The surface under review is a compact patch of helix and loop on the large ribosomal subunit protein uL18 from Lachnoclostridium phytofermentans. It offers a binder exposed backbone, small side chains, a little greasy surface and several charges of both signs. The binder is a nanobody, and each round tries one or more substitutions on the best design so far, called the baseline. Nothing here has been tested at the bench: the structures and the effects on binding all come from a model.

Target, uL18: MVKKVNKSEVRIKKHNRIRNRFSGTPTRPRLAVFRSNNHMYAQIIDDTVGNTLVSASTLEKGVKAELEKTNDVAAAAMLGTVIAKKALEKGITTVVFDRGGFIYQGKVQALAEAAREAGLNF
Starting nanobody: QVQLQESGGGLVQAGGSLRLSCAASGSISSIKNITWYRQAPGKQREWVATMLRNGSAMYASSVEGRFTLSRDNAKNTVYLQMNSLKPEDTAVYYCNLGTRRGRYWGQGTQVTVSS

Modelled complex:
Amino acid sequence: MVKKVNKSEVRIKKHNRIRNRFSGTPTRPRLAVFRSNNHMYAQIIDDTVGNTLVSASTLEKGVKAELEKTNDVAAAAMLGTVIAKKALEKGITTVVFDRGGFIYQGKVQALAEAAREAGLNF
Amino acid sequence: QVQLQESGGGLVQAGGSLRLSCAASGSISSIKNITWYRQAPGKQREWVATMLRNGSAMYASSVEGRFTLSRDNAKNTVYLQMNSLKPEDTAVYYCNLGTRRGRYWGQGTQVTVSS
Repeated sequence: MVKKVNKSEVRIKKHNRIRNRFSGTPTRPRLAVFRSNNHMYAQIIDDTVGNTLVSASTLEKGVKAELEKTNDVAAAAMLGTVIAKKALEKGITTVVFDRGGFIYQGKVQALAEAAREAGLNF
Repeated sequence: QVQLQESGGGLVQAGGSLRLSCAASGSISSIKNITWYRQAPGKQREWVATMLRNGSAMYASSVEGRFTLSRDNAKNTVYLQMNSLKPEDTAVYYCNLGTRRGRYWGQGTQVTVSS
């Protein structure tokens, strides 16, 4: 069976290039964004040791309960606020934003702008 | 250029209340948030609360339900009302403005809660 290149494979290659430019460190860990058809996910990662420091998603009961939909711009903004709050409670104030190969608009932009408004510096 | 002045700290017995003020002056048009941090002796600075641009607030779990943020836009001042104070709330409290270009810190105000 001949395997075609798909959007997931193209996004993975793009993501790898961006990650090399925005590798997370202990003082500036990486805020990474992922989404599926129905949900959004965010992680803050120290790439020097490969550890996820905090994570959040629209699957979490407290987040899902505040939303009518889990995959729209409003959901993305709420997730940005949630990941920022978790980061701040752990003393993380400065991150490098990794948009995961996604274009900086729509949901990705809403997440990032909400995280900045909540107190993350990037 | 932005300048911040905290005030309202002091000595209070456990269970008491204090209201901290953070007055901002200068060019403040690019502010993304106004945040309170605190630092106890020998500890890392910890996040306390953030006033969002839309006027809503977020709180650290350790202070939620006891501390309340409010804002007076006419005075460019944010207030932190601290109720039901505990000895572990003893710290220097810092106001911080977050902008796209960086963070601006006040000099801090001491809060001491005796048992």

Residue numbers run sequentially along each chain, not by an antibody scheme.

In the starting model, the nanobody's CDR2 lies over target Ala118. Thr50 hydrogen-bonds through its side chain to the Ala118 backbone and packs on that residue, Leu52 packs there too, and Met58 covers Ala118 and Lys85. Arg53 forms a salt bridge with target Glu117. From CDR1, the Asn33 side chain hydrogen-bonds to the backbone of target Arg116 and packs on Glu117. From CDR3, Arg103 hydrogen-bonds to the backbone of target Gly119. The framework contributes as well: Tyr37 packs on Thr93, Trp47 packs on Lys85, Leu88 and Glu89, and the backbone of Ser61 hydrogen-bonds to Glu89. This design is the first baseline.

The opening round makes one substitution in CDR2, Leu52→Tyr. Predicted binding strength for the Leu52→Tyr variant seems far lower than for the baseline, which stays in place. Leu52 packs on target Ala118, but with Tyr the model cannot settle on a placement it trusts, so there are no new contacts to read. Size is a plausible reason: a broad, rigid ring may not fit where leucine does.

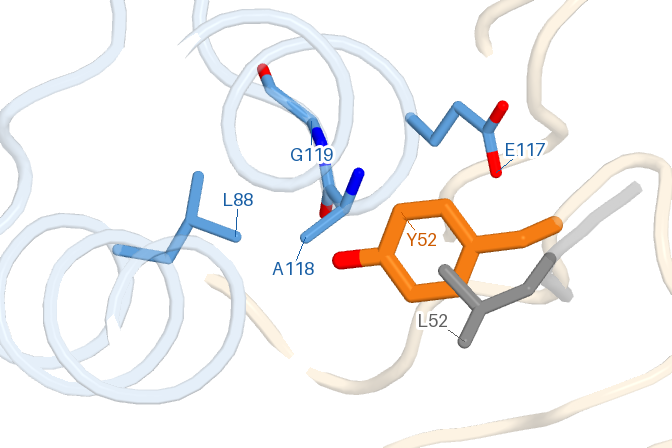
Leu52→Tyr laid onto the earlier design's pose, with target Leu88, Glu117, Ala118 and Gly119; the old side chain is gray, the new one orange and the target's residues blue. Throughout, dashed lines are the polar contacts of just the one model drawn; the text counts only contacts that most of the models share.

The next round moves to the neighboring CDR2 contact with Thr50→Leu. Binding-wise, the Thr50→Leu variant is predicted to be badly impaired, and the baseline is kept. Thr50 both packs on target Ala118 and hydrogen-bonds to its backbone. Leucine can pack but has no polar group to make that bond, which probably matters here. The model gives no dependable arrangement for the variant.

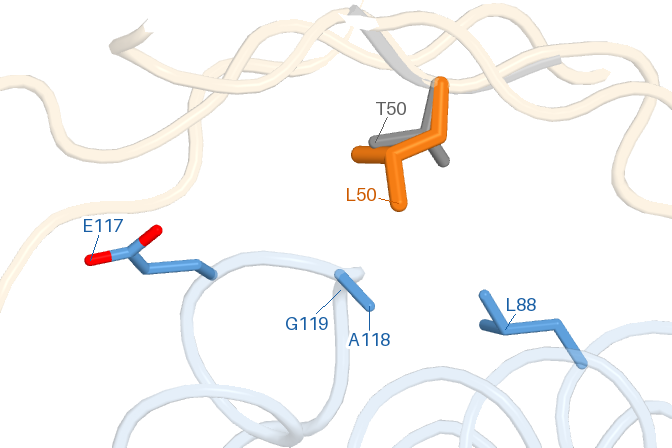
Thr50→Leu laid onto the earlier design's pose, with target Leu88, Glu117, Ala118 and Gly119.

This round pairs two CDR3 substitutions, Arg100→Lys/Arg103→Ile. Bottom line on Arg100→Lys/Arg103→Ile: much poorer predicted binding, and no change of baseline. Arg100 has no lasting contact with the target, whereas Arg103 hydrogen-bonds to the backbone of Gly119. Isoleucine cannot replace that bond, a likely part of the problem, though the pair is not separated. Again the model offers no reliable interface.

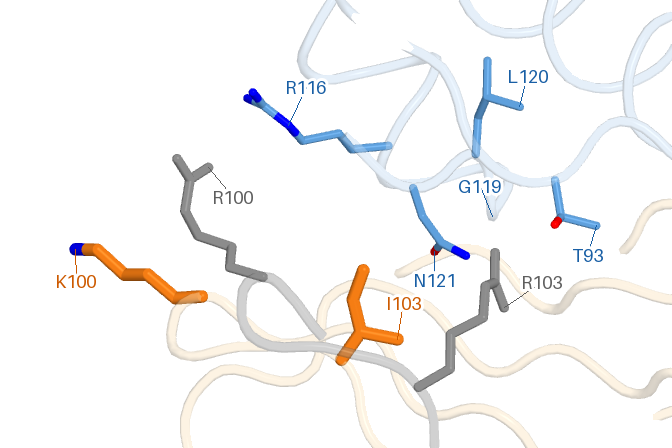
Arg103→Ile and Arg100→Lys, with target Thr93, Arg116, Gly119, Leu120 and Asn121.

Now CDR1 and CDR2 change together, with Asn33→Tyr/Tyr59→Phe. Predicted binding strength for the Asn33→Tyr/Tyr59→Phe variant seems lower than for the baseline, so the baseline stands. Tyr33 packs on target Arg116 and Glu117 but loses asparagine's hydrogen bond to the Arg116 backbone. The nanobody also shifts, and Leu52 comes away from Ala118. Residue 59 has only slight contact with Lys85 and Glu89 before and after. The lost bond at position 33 may explain the drop, but the round does not isolate it.

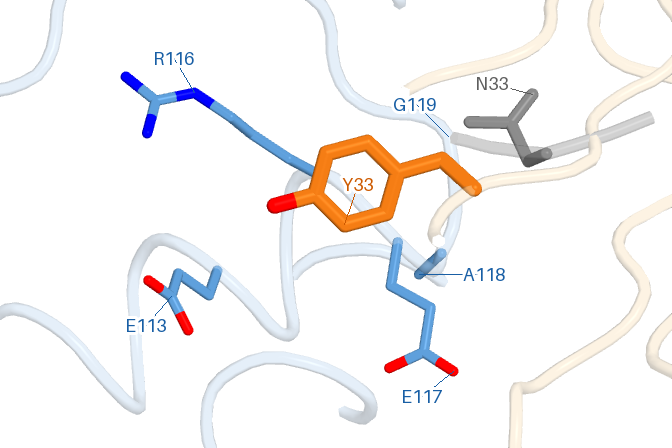
Asn33→Tyr, with target Glu113, Arg116, Glu117, Ala118 and Gly119.

The following pair is Met58→Tyr/Thr99→Asn, in CDR2 and CDR3. Binding-wise, the Met58→Tyr/Thr99→Asn variant is predicted to be severely impaired, and it is set aside. Met58 packs on target Lys85 and Ala118, while Thr99 makes no steady contact. The variant's position on the target is too uncertain to interpret. Flexible methionine may fit this surface better than a rigid ring, but Thr99→Asn could share the blame.

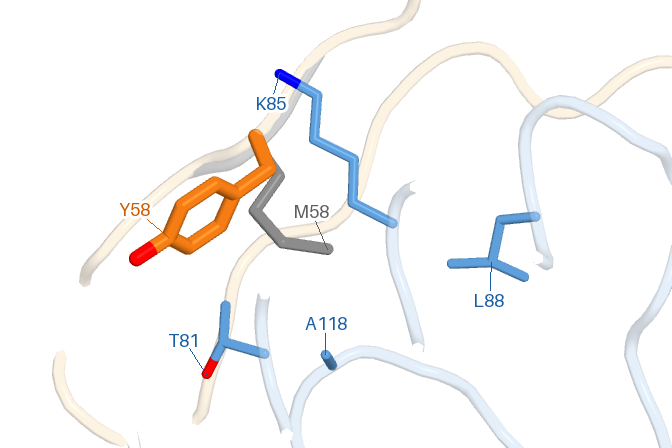
Met58→Tyr laid onto the earlier design's pose, with target Thr81, Lys85, Leu88 and Ala118.

Another CDR2 and CDR3 pair follows, Asn54→His/Arg103→Gln. Bottom line on Asn54→His/Arg103→Gln: improved predicted binding, and this variant becomes the baseline. Gln103 gives up arginine's bond to the Gly119 backbone, but hydrogen-bonds to target Thr94 and Asn121 and packs on Asn121. An uncharged polar side chain plausibly suits those two polar neighbors. His54, like Asn54, has no steady contact, and Asn33 now packs on Gly119 as well. The two substitutions are carried forward together, with their shares unknown.

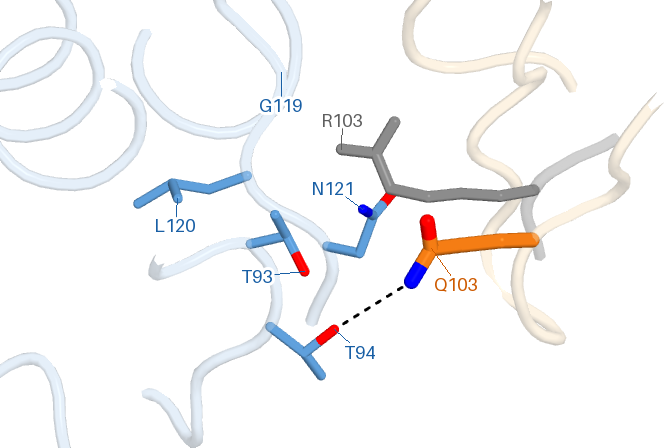
Arg103→Gln, with target Thr93, Thr94, Gly119, Leu120 and Asn121.

With those two in place, the next substitution is Gly98→Asn in CDR3. Predicted binding strength for the Gly98→Asn variant seems far lower than for the baseline, which is retained. Gly98 only grazes target Asn121, and Asn98 only grazes Arg116 and Asn121. The larger changes are elsewhere: Asn33 swaps its bond to the Arg116 backbone for one to the Glu117 backbone and leaves Gly119, and Tyr37 loses Thr93. Adding a side chain where glycine has none may force this rearrangement.

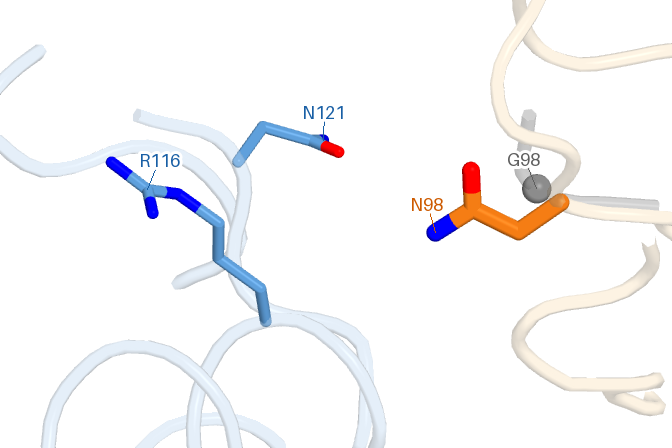
Gly98→Asn in its new pose with the old binder laid onto it, with target Arg116 and Asn121.

CDR2 is revisited with Thr50→Asp/Leu52→Tyr. Binding-wise, the Thr50→Asp/Leu52→Tyr variant is predicted to be heavily impaired, and the baseline does not move. The old residues both pack on target Ala118, and Thr50 also bonds to its backbone; the model yields no trustworthy replacement. Tyr52 fares as poorly here as it does alone in the opening round. Asp50 adds a negative charge in place of a neutral hydroxyl, which may hurt too, but its own effect cannot be read from this pair.

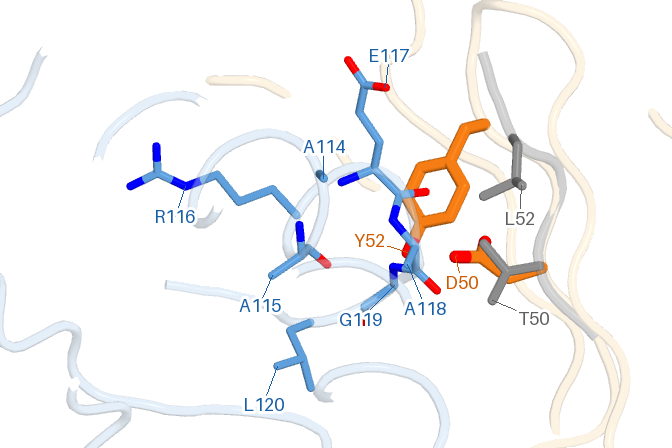
Thr50→Asp and Leu52→Tyr laid onto the earlier design's pose, with target Ala114, Ala115, Arg116, Glu117, Ala118, Gly119 and Leu120.

Two conservative CDR1 substitutions come next, Ile31→Val/Lys32→Arg. Bottom line on Ile31→Val/Lys32→Arg: predicted binding essentially unaffected, so the baseline is not replaced. Residue 31 makes no steady contact either way. Lys32 lightly touches target Arg116 and Glu117; Arg32 packs on Arg116 despite their like charges. Any gain from that packing may be offset by repulsion.

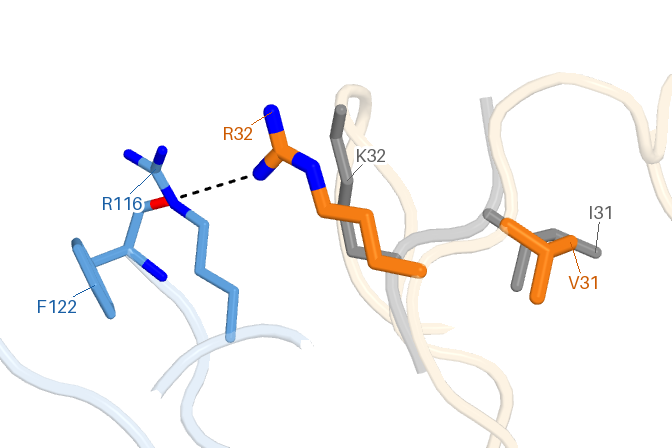
Lys32→Arg and Ile31→Val, with target Arg116 and Phe122.

A single CDR2 substitution follows, Leu52→Arg. Predicted binding strength for the Leu52→Arg variant seems higher than for the baseline, and Arg52 is carried forward. It keeps the packing on target Ala118, adds packing on Glu117 and hydrogen-bonds to Thr81. Around it, Lys32 gains a salt bridge with Glu113, and His54 hydrogen-bonds to Glu117 through both backbone and side chain. Asn33 leaves Gly119, and Arg53 loses its salt bridge with Glu117. Arginine's length and polar end probably let it reach contacts leucine cannot.

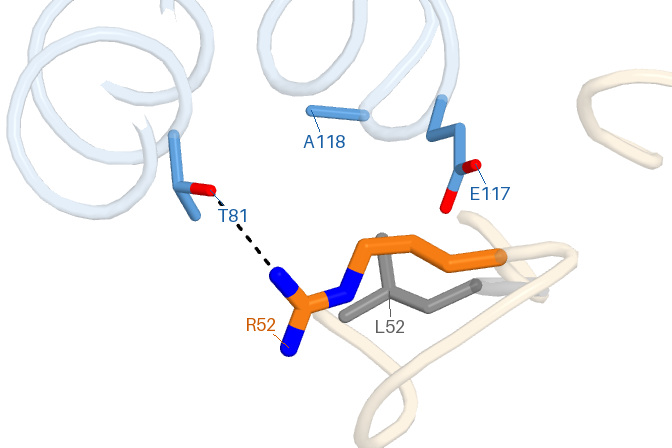
Leu52→Arg, with target Thr81, Glu117 and Ala118.

Position 52 changes again, alongside CDR3, in Arg52→Met/Arg100→Tyr. Binding-wise, the Arg52→Met/Arg100→Tyr variant is predicted to be impaired, and Arg52 stays in the baseline. Met52 packs on target Thr81, Glu117 and Ala118 but cannot keep arginine's hydrogen bond to Thr81. Tyr100 gains a bond to Glu113 and Arg53 regains its salt bridge with Glu117, yet His54 loses all its Glu117 contacts. Those losses plausibly outweigh the gains, though the pair leaves the cause open.

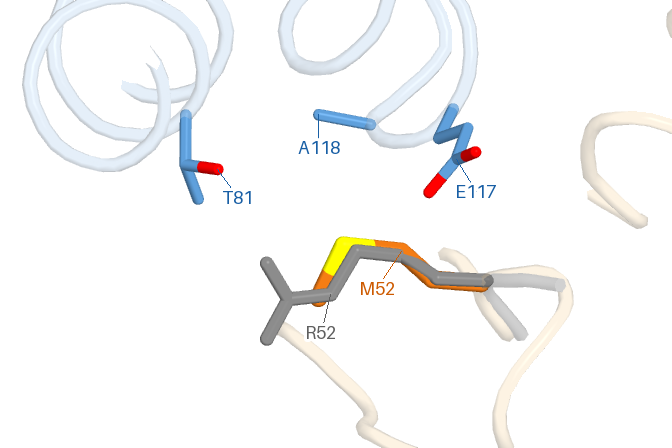
Arg52→Met, with target Thr81, Glu117 and Ala118.

The next substitution, His54→Asn, restores the starting residue at that position alone. Bottom line on His54→Asn: poorer predicted binding, and His54 is kept. His54 packs on target Glu117 and hydrogen-bonds to it through backbone and side chain; Asn54 only brushes it. The salt bridge between Lys32 and Glu113 also goes. Asparagine is smaller and may not reach Glu117 as well.

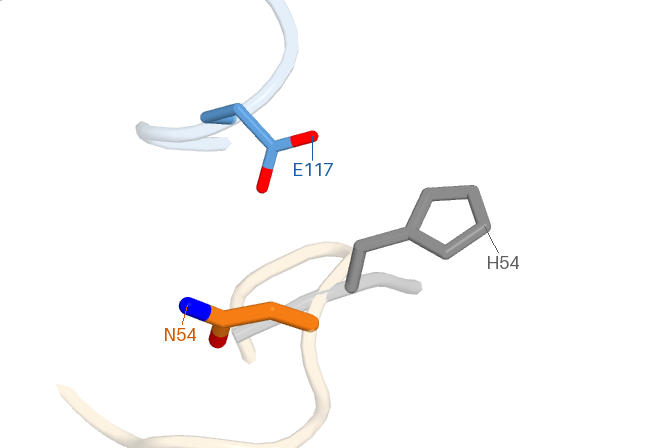
His54→Asn in its new pose with the old binder laid onto it, with target Glu117.

CDR1 and CDR3 now change together in Lys32→Arg/Arg101→Tyr. Predicted binding strength for the Lys32→Arg/Arg101→Tyr variant seems higher than for the baseline, and both substitutions are carried forward. Arg32 packs on target Arg116 and Glu117 but gives up lysine's salt bridge with Glu113 and sits near the like charge of Arg116. Residue 101 has no steady contact before or after. These contacts do not clearly explain the gain, and neither substitution can be credited alone.

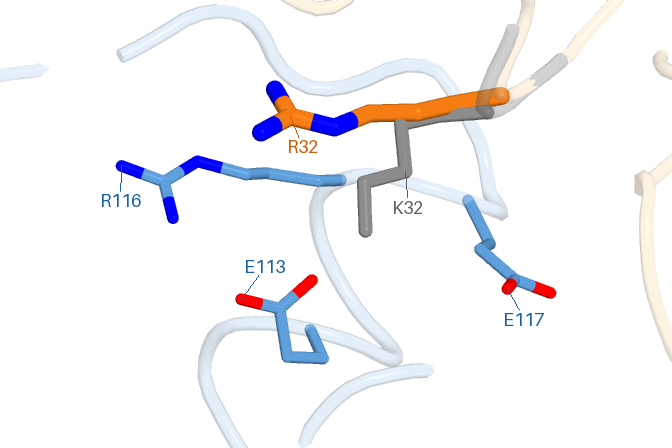
Lys32→Arg, with target Glu113, Arg116 and Glu117.

Back in CDR2, the substitution is Arg53→Gln. Binding-wise, the Arg53→Gln variant is predicted to be about unchanged, so the baseline is left as it is. Arg53 has only light contact with target Glu117 in this baseline, and so does Gln53. Losing the positive charge may cost little because no salt bridge is present to break. Asn33 does lose its packing on Glu117, without a visible penalty.

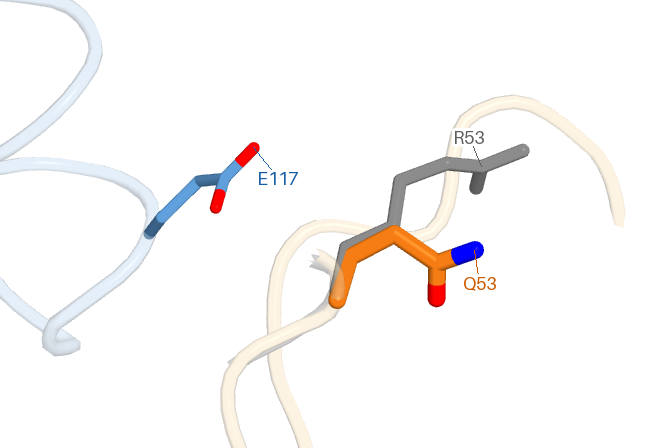
Arg53→Gln, with target Glu117.

Two contact positions change in Asn33→Glu/Arg52→Gln. Bottom line on Asn33→Glu/Arg52→Gln: much poorer predicted binding, and the baseline holds. Asn33 supplies the bond to the target Arg116 backbone and packs on Glu117; Arg52 bonds to Thr81 and packs on Glu117 and Ala118. No believable interface emerges for the variant. Placing a negative Glu33 near Glu117 while removing Arg52's positive charge is likely unfavorable, but the two effects remain tangled.

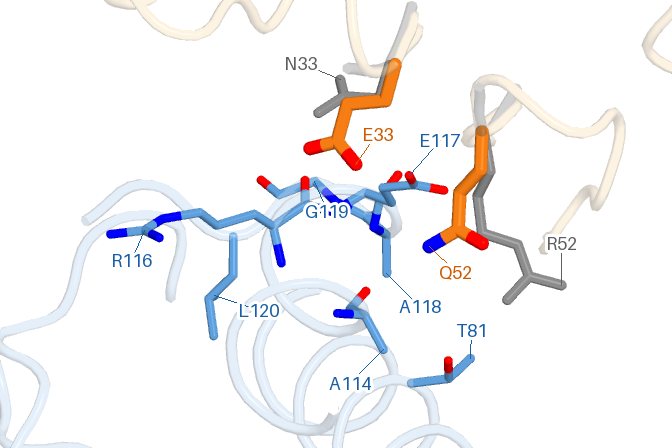
Asn33→Glu and Arg52→Gln laid onto the earlier design's pose, with target Thr81, Ala114, Arg116, Glu117, Ala118, Gly119 and Leu120.

A pair of serines is tried in Asn33→Ser/His54→Ser. Predicted binding strength for the Asn33→Ser/His54→Ser variant seems lower than for the baseline, which remains. Ser33 packs on target Glu117 but loses the bond to the Arg116 backbone, and Ser54 has none of histidine's Glu117 contacts. Arg52 also loses its bond to Thr81, and Arg32 its packing on Glu117, while Gln103 gains a bond to Thr94. Serine's short side chain may simply not reach far enough at either position.

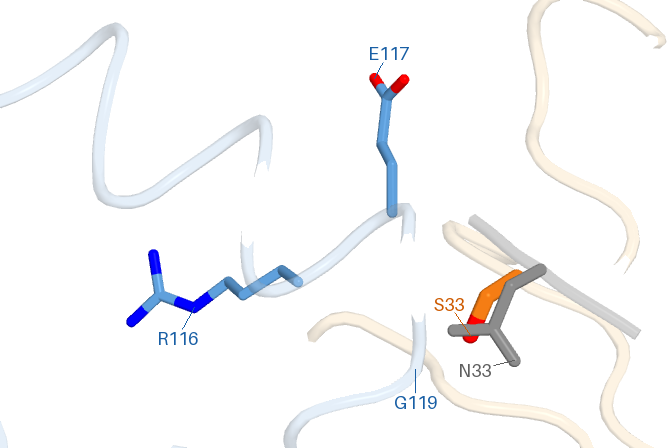
Asn33→Ser, with target Arg116, Glu117 and Gly119.

CDR2 changes at two contacts in Thr50→Asp/Arg52→Ile. Binding-wise, the Thr50→Asp/Arg52→Ile variant is predicted to be gravely impaired, and the baseline survives. Thr50 bonds to the target Ala118 backbone, and Arg52 bonds to Thr81; the model proposes no convincing pose without them. Isoleucine cannot hydrogen-bond through its side chain, and Asp50 brings an unneeded negative charge. Both may contribute.

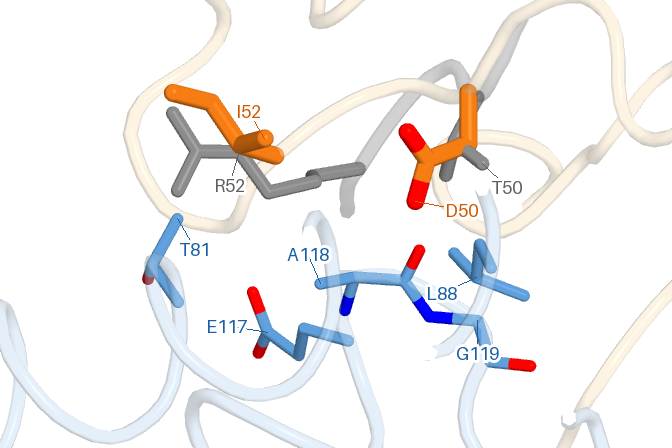
Arg52→Ile and Thr50→Asp laid onto the earlier design's pose, with target Thr81, Leu88, Glu117, Ala118 and Gly119.

The best design overall is therefore the one reached with Lys32→Arg/Arg101→Tyr, which also carries Leu52→Arg, Asn54→His and Arg103→Gln. Its predicted binding is far better than the starting design's, and the model is confident of its interface.

Best design: QVQLQESGGGLVQAGGSLRLSCAASGSISSIRNITWYRQAPGKQREWVATMRRHGSAMYASSVEGRFTLSRDNAKNTVYLQMNSLKPEDTAVYYCNLGTRYGQYWGQGTQVTVSS

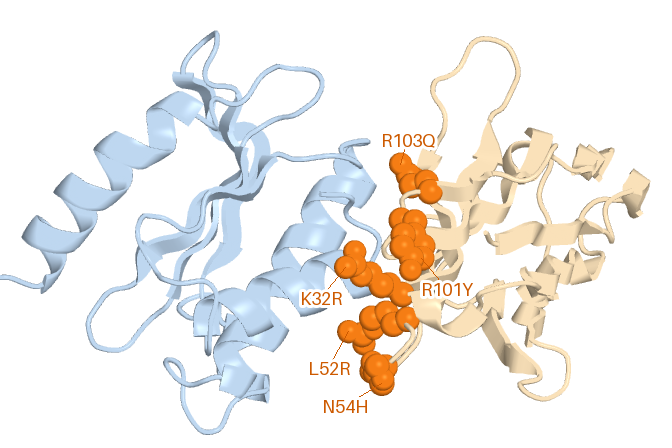
The whole final complex, with the target pale blue, the binder pale orange and the side chains that differ from the start as orange spheres.

For this target, the predictions favor a nanobody whose CDR2 stays close to target Ala118 while reaching outward to Thr81 and Glu117. Position 50 wants a small side chain with a hydroxyl, as in threonine: leucine alone is predicted to be far worse, and aspartate appears only in poor pairs. Position 52 wants a long, flexible, positively charged side chain. Tyrosine is the clearest one to avoid there; methionine, glutamine and isoleucine also do poorly, but always with a partner. Position 54 favors histidine against Glu117 once Arg52 is present.

In CDR1, keep Asn33 for its bond to the Arg116 backbone; tyrosine, glutamate and serine all accompany losses, though never alone. Arg32 is acceptable, but its benefit is unproven because it is neutral in one pair and favorable in another. In CDR3, leave Gly98 without a side chain and prefer a polar residue such as Gln103 near Asn121, remembering that its gain arrives together with His54. Met58 is worth keeping, with doubt about how much of the loss belongs to its tyrosine replacement. Position 53 tolerates glutamine in the final setting. Tyr37, Trp47 and Ser61 hold their contacts in the best model and are untested, so the cautious choice is to leave them alone.